# A helical minibinder against an Enterococcus response regulator

The target was a LytR/AlgR family response regulator transcription factor from Enterococcus, possibly just one domain of it. Its site combined helices, strands and loops, and faced the second and third helices of a 77-residue binder.

Target sequence: MFKIAICNDAEEINSQIEAFIHAYSLDSYKVDVFSDSYSLIQSLKNNDHMLYFLNIEKDNQGIEVAKTVRKYNLNAFIVFLANHKKYMSEIFEIRTFDYVLKPVTKERIFRIMDDISRLLNLNKKQFVFFS

Starting binder: MTKEEVVEEFIRRLEEHAKKQPAIPEERKERFIKAQAEMLALQLEGVKSSENKIEVMKILLRRAEENIDLLQEELEE

A model of the two together, with the target as the first chain:
Amino acid sequence: MFKIAICNDAEEINSQIEAFIHAYSLDSYKVDVFSDSYSLIQSLKNNDHMLYFLNIEKDNQGIEVAKTVRKYNLNAFIVFLANHKKYMSEIFEIRTFDYVLKPVTKERIFRIMDDISRLLNLNKKQFVFFS
Amino acid sequence: MTKEEVVEEFIRRLEEHAKKQPAIPEERKERFIKAQAEMLALQLEGVKSSENKIEVMKILLRRAEENIDLLQEELEE
């Protein structure tokens, strides 16, 4: 089961992303939503999420979360969510999969999920999400 | 092609694209390219065929190019 973490304090945005992931594939992904960085960081001890959507707009919390995620999982895909491209300079050297400007669209989420599912399929002996 | 050869080709293509990004300091380009190459190397573990390795590289290259373009746009403002 491919597990996805969403860490953002805007509940409407979290719900939109979760809905887009379900519209992409109803049964292939488990989505866990974290309303704050502290709860996500505590979850790292017992969880193995493979894709993280992290908000970086306030006080660099998303950047520190990403660095902590990397301590636990070098292979995790990290996608930053931001309301402005000005934060790009702060995260440029962090190993990130994507940087998404709000508003988050269904088209953008589908592109991300399509790329990830293709990467998983190409690296598999046992994982096929769908053809 | 080997994993190492695919990673080398990725670096070459991303360096060529990065030449189009004059607002980004060369030292930052180098760190970015290194980080993206490390991600590619991790994603290539367990990928057997040359065709699949190249497809993985193309996916990650396209995304890296989009990211570096976005930073260039930010710095031009």
């Amino acid at each position: 089961m491919f597990k996805i973490a969403i860490c953002n304090d805007a509940e409407e945005i979290n719900s939109q992303i979760e809905a887009f992931i379900h519209a992409y594939s109803l049964d292939s992904y488990k989505v866990d939503v974290f309303s704050d960085s502290y709860s996500l960081i505590q979850s790292l001890k017992n969880n193995d999420h493979m894709l993280y959507f992290l908000n970086i707009e306030k006080d660099n919390q998303g950047i520190e979360v990403a660095k902590t995620v990397r301590k636990y999982n070098l292979n995790a895909f990290i996608v930053f969510l931001a309301n402005h491209k000005k934060y790009m300079s702060e995260i440029f050297e962090i190993r990130t999969f994507d940087y998404v400007l709000k508003p988050v669209t269904k088209e953008r989420i589908f592109r991300i999920m399509d790329d990830i599912s293709r990467l998983l399929n190409l690296n598999k002996k046992q994982f096929v999400f769908f053809s | 092609m080997t994993k190492e050869e695919v990673v080398e080709e990725f670096i070459r293509r991303l360096e060529e694209h990065a030449k189009k990004q004059p607002a980004i300091p060369e030292e930052r380009k180098e760190r970015f390219i290194k980080a993206q190459a490390e991600m590619l190397a991790l994603q290539l573990e367990g990928v057997k065929s040359s065709e699949n390795k190249i497809e993985v590289m193309k996916i990650l290259l396209r995304r890296a190019e989009e990211n570096i373009d976005l930073l260039q746009e930010e710095l031009e403002e």

Every structure and binding effect described here was predicted by computation rather than measured. Each mutant was built from and compared with the parent, the best binder up to that point.

## Around target Leu122, Asp115 and Arg111

N52D changed a binder asparagine that rested against target Leu122. It had no predicted effect on binding. Aspartate kept that contact, which apparently tolerated a charge.

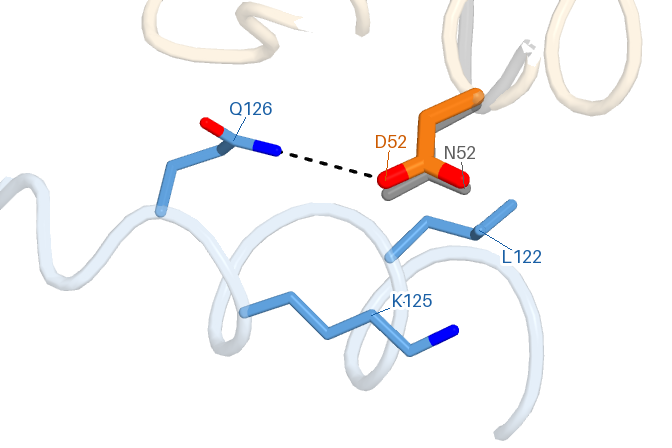
N52D near target Leu122, Lys125 and Gln126, with the old side chain gray, the new one orange and target residues blue. Each close-up shows one of several predicted models, with close polar atoms joined by dashes; the discussion ignores those that don't recur across predictions.

E38W/R63N replaced binder Glu38, which grazed target Arg95, and binder Arg63, which packed on target Phe97 and formed salt bridges with Asp98 and Asp115. This mutant was predicted to bind much like the parent. The tryptophan lay against Arg95, while the asparagine kept only a hydrogen bond to the Phe97 backbone. Gains and losses may have cancelled.

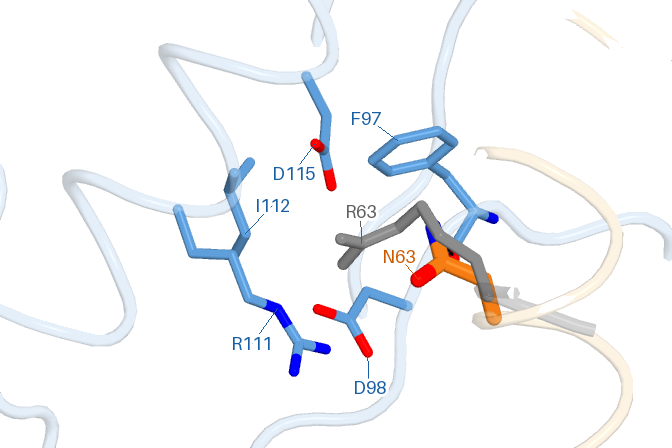
R63N with target Phe97, Asp98, Arg111, Ile112 and Asp115.

R62L removed a binder arginine that paired with target Asp115 but sat near target Arg118. Its computed effect was null. Leucine made no lasting contact, suggesting that the salt bridge had been worth little beside a like charge.

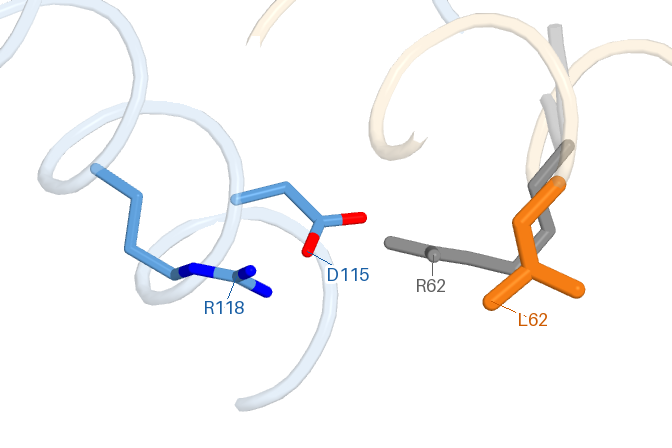
R62L with target Asp115 and Arg118.

E66D/E73S shortened binder Glu66, paired with target Arg111 but close to Asp98, and binder Glu73, paired with target Lys85. Predicted binding did not shift. The aspartate fell out of contact and the serine hydrogen-bonded to Lys85, so neither salt bridge seemed essential.

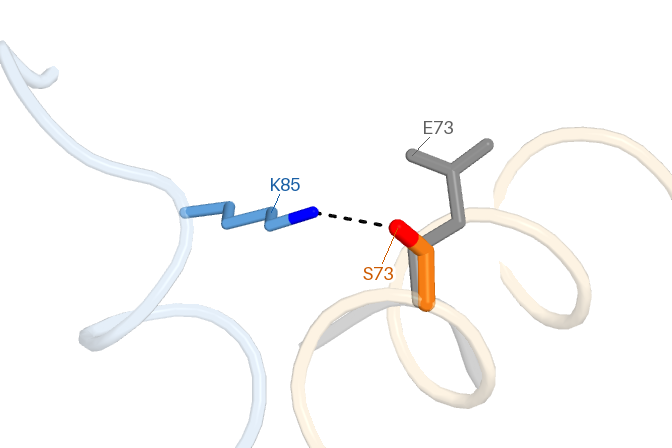
E73S with target Lys85.

R31K/E66R altered binder Arg31, salt-bridged to target Glu93, and reversed the charge of that same Glu66. The mutant was a stronger predicted binder and became the parent. The lysine still touched Glu93, the new arginine approached target Arg108, and binder Arg63 settled against target Ile112. Removing an acid from beside Asp98 may have helped, although neither change was tested alone.

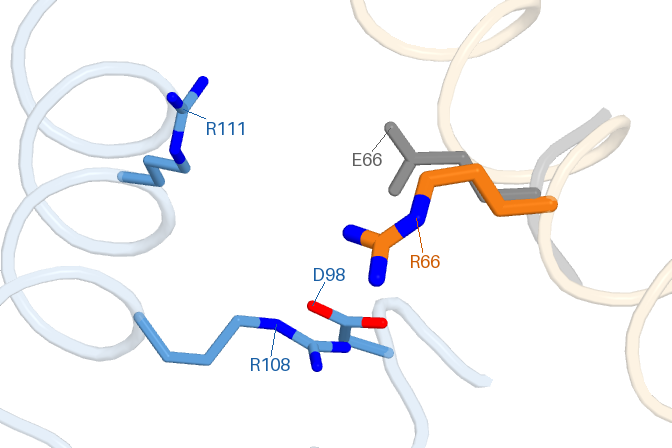
E66R with target Asp98, Arg108 and Arg111.

## Around target Arg95 and Phe97

M39L replaced a binder methionine lying across target Arg95 and Thr96. The modelled effect was unfavorable. Leucine reached only Arg95, so methionine's longer, unbranched chain probably fitted this loop better.

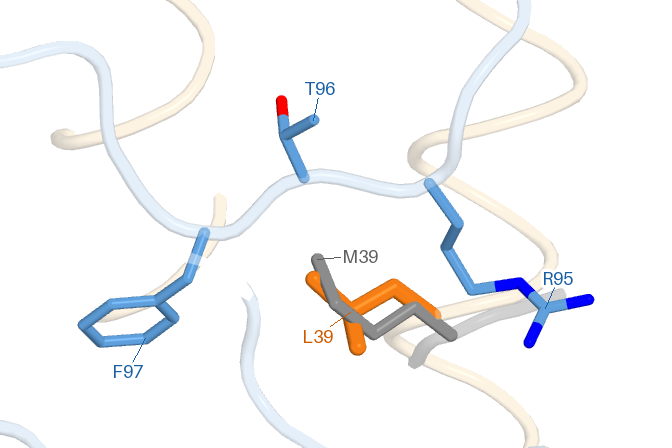
M39L with target Arg95, Thr96 and Phe97.

M39R/L42I/R63E/L70R changed that methionine, binder Arg63 with its salt bridges, binder Leu42 on target Leu74, and binder Leu70 on target Lys85, Met88 and Tyr99. It weakened predicted binding. The isoleucine touched Asn75, and the glutamate lost the pairings with Asp98 and Asp115. Binder Arg39 approached target Arg70, while the arginine at binder position 70 paired with Asp98 but neared Arg108. Poor charge matching was a plausible cause, though no single change could be blamed.

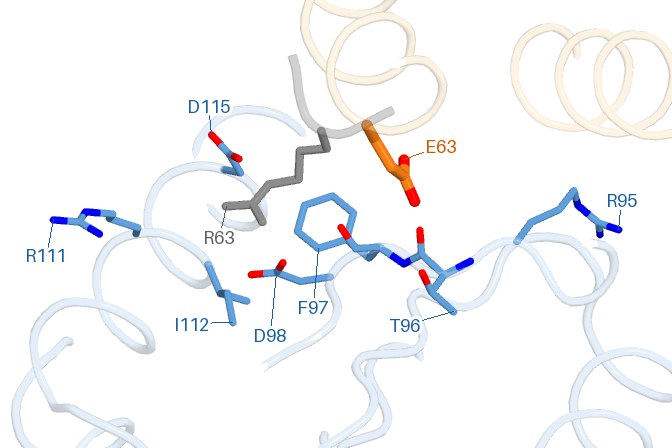
R63E with target Arg95, Phe97, Asp98, Arg111 and Asp115.

R63Y replaced only the binder arginine that packed on target Phe97 and Ile112 and bridged Asp98 and Asp115. This mutant was predicted to bind more strongly and became the parent. Tyrosine packed against Phe97, Asp98 and Asp115, hydrogen-bonding to the last. It probably succeeded by supplying both bulk and a polar tip without a positive charge near target Arg108, whereas the earlier asparagine had lacked the bulk.

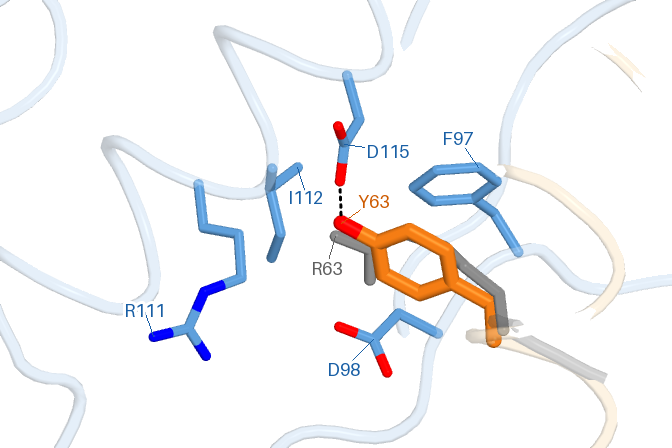
R63Y with target Phe97, Asp98, Arg111, Ile112 and Asp115.

A35I/E38D/R62L/L70I changed binder Ala35 and Glu38, both beside target Arg95, along with binder Arg62 on Asp115 and binder Leu70 on Lys85, Met88 and Tyr99. The computed effect was null. Binder Ile35 also reached Glu93, Asp38 stayed marginal, Leu62 lost contact, and Ile70 kept leucine's partners. Position 70 seemed to accept either branched shape.

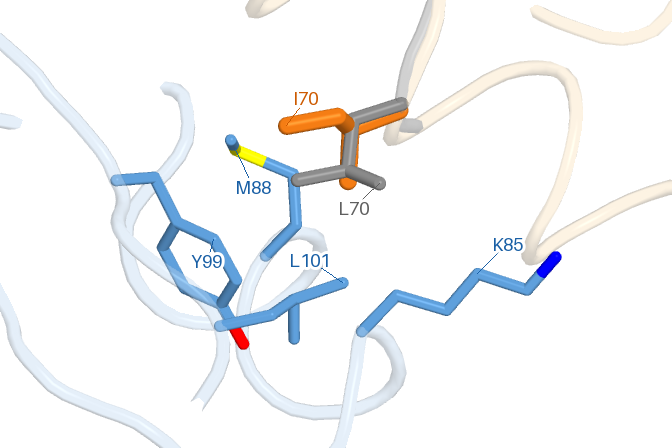
L70I with target Lys85, Met88, Tyr99 and Leu101.

## Along target Lys85 to Glu93

K31R/E73L changed binder Lys31, against target Glu93, and binder Glu73, paired with target Lys85. It left predicted binding about the same. The arginine regained a salt bridge, while the leucine gave one up but still packed on Lys85, perhaps an even trade.

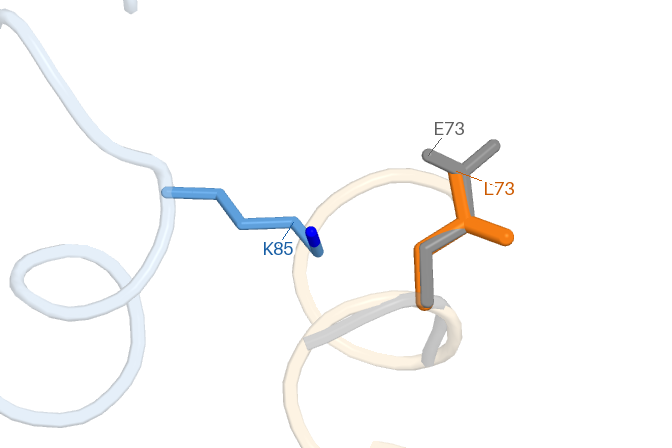
E73L with target Lys85.

L42K/L71V/L75E/E77R replaced binder Leu42 on target Leu74, binder Leu71 on Met88, Ser89 and Phe92, binder Leu75 at the edge of Ser89, and binder Glu77, paired with Lys85. The mutant was a weaker predicted binder than the parent. The lysine hardly reached the target, the valine lost Ser89, the glutamate made no contact, and the arginine faced Lys85. Reduced packing and repulsion may both have contributed.

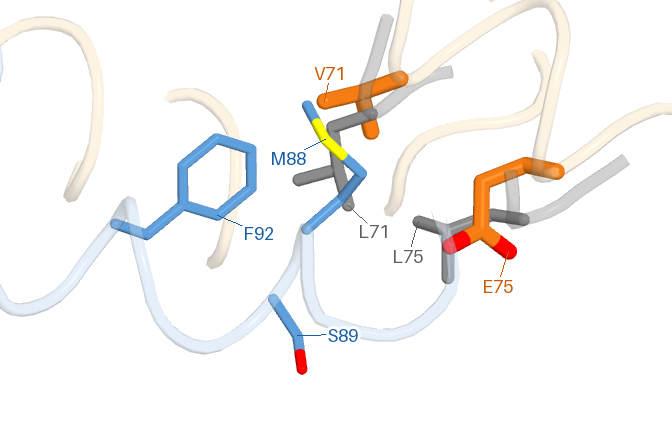
L71V and L75E with target Met88, Ser89 and Phe92.

R28Y/E45K/L71T/E74G changed binder Arg28, which contacted target Ser89, Phe92 and Glu93, binder Glu45, paired with Lys125, the same Leu71, and binder Glu74, on Lys85 and Lys86. Its modelled effect was null. The tyrosine packed on Ser89 and Phe92, the threonine kept Met88 and Phe92, and the lysine and glycine offered little or no contact. The lost polar links appeared dispensable, and a smaller residue at 71 was tolerable here.

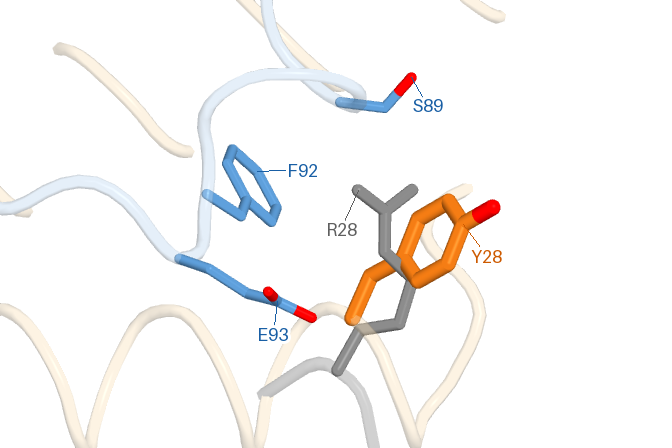
R28Y with target Ser89, Phe92 and Glu93.

E45L/E55K/L60D/L71E again changed binder Glu45 and Leu71, together with binder Glu55, paired with target Arg118, and binder Leu60, packed on target Phe97 and Leu119. It weakened predicted binding severely. The leucine made no contact, and the lysine lost Arg118. The aspartate abandoned its hydrophobic partners for Arg95, while the glutamate lost Met88 but hydrogen-bonded to the Ser89 backbone. Placing acids against nonpolar surface was the likeliest cost, since charges are expensive to strip of water, but the changes were not separated.

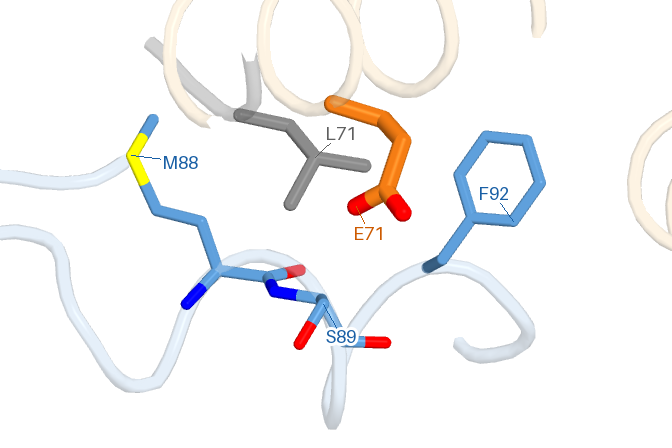
L71E with target Met88, Ser89 and Phe92.

L70M/E74A changed binder Leu70, on target Lys85, Met88 and Tyr99, and binder Glu74, on Lys85 and Lys86. This mutant was no different from the parent in predicted binding. Methionine additionally reached Leu101 and alanine kept only Lys85, so both positions seemed to allow some variation in size.

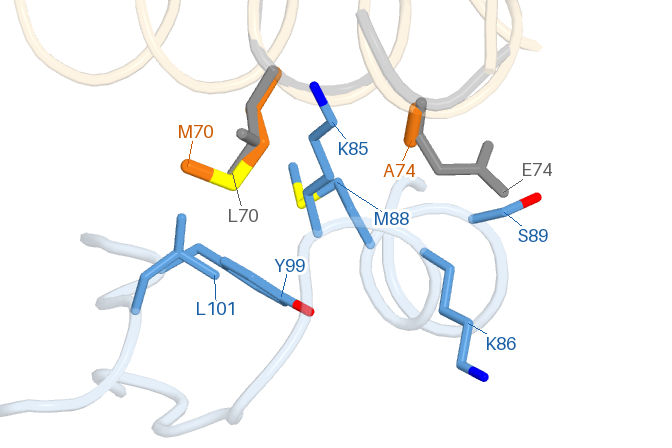
L70M and E74A with target Lys85, Lys86, Met88, Ser89, Tyr99 and Leu101.

## Target Met88 and the surface around Arg95

R28M/A41E/N67M/E74A changed binder Arg28 and Glu74, with the contacts described above, binder Ala41, which had no steady partner, and binder Asn67, which touched only target Met88. The computed effect was favorable, and this mutant became the parent. Binder Met28 kept Phe92, Glu41 stayed clear of the target, and Ala74 touched Lys85. Binder Met67 spread across target Met88, Thr96, Phe97, Asp98 and Tyr99. That broad packing was the most plausible source of the gain, although N67M was never tested alone.

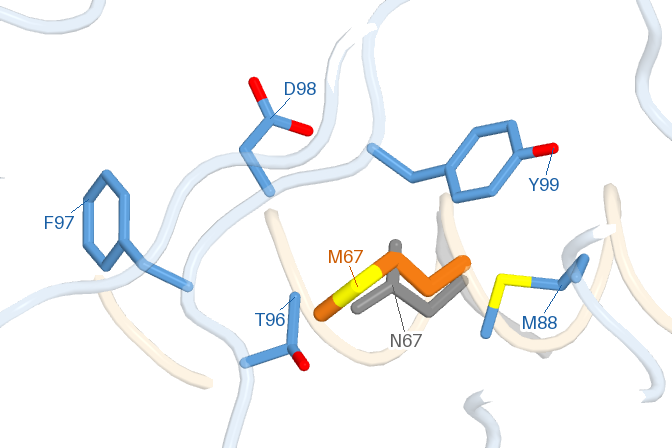
N67M with target Met88, Thr96, Phe97, Asp98 and Tyr99.

L42I/E55G changed binder Leu42, now against target Arg95, and binder Glu55, on target Arg118 and Leu122. It had no appreciable effect on predicted binding. The isoleucine added Asn75, while the glycine only brushed Leu122, suggesting that the Arg118 salt bridge was expendable.

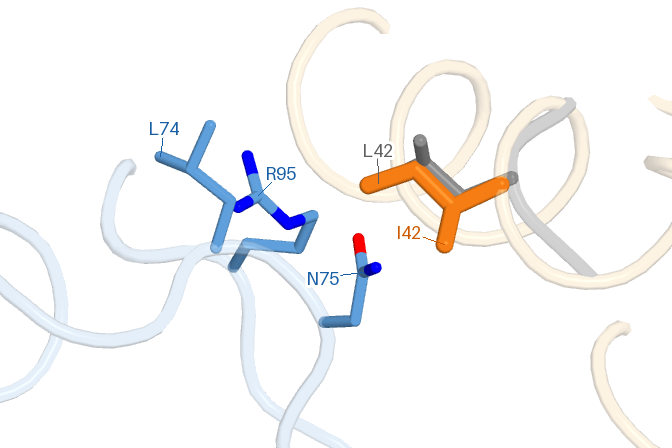
L42I with target Leu74, Asn75 and Arg95.

## The interface as a whole

The best design carried R28M/R31K/A41E/R63Y/E66R/N67M/E74A. It was predicted to bind far better than the starting binder, with a confidently modelled interface.

Its sequence was: MTKEEVVEEFIRRLEEHAKKQPAIPEEMKEKFIKAQAEMLELQLEGVKSSENKIEVMKILLRYAERMIDLLQEALEE

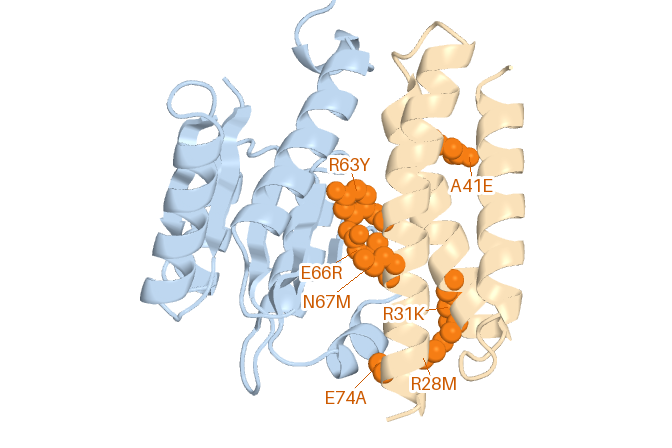
The final complex, with the target pale blue, the binder pale orange and side chains that differ from the start as orange spheres.

The predictions favored close packing around target Phe97 and Met88. The clearest preferences were for tyrosine at binder position 63, with its ring on Phe97 and a hydrogen bond to Asp115, and for methionine over leucine at 39. With less certainty, they favored methionine at 67, arginine at 66 beside target Asp98, and uncharged, preferably hydrophobic residues at 60, 70 and 71. Binder Phe32, Val56 and Ile59 also packed against the target but were never varied.

Binder positions 52, 55, 62, 73 and 74 tolerated substitution, and individual salt bridges at the rim seemed to matter little. The features to avoid, judging from mutants with several changes, were acids at 60, 63 or 71 and new positive charges at 39, 70 or 77, where they faced the target's own basic residues.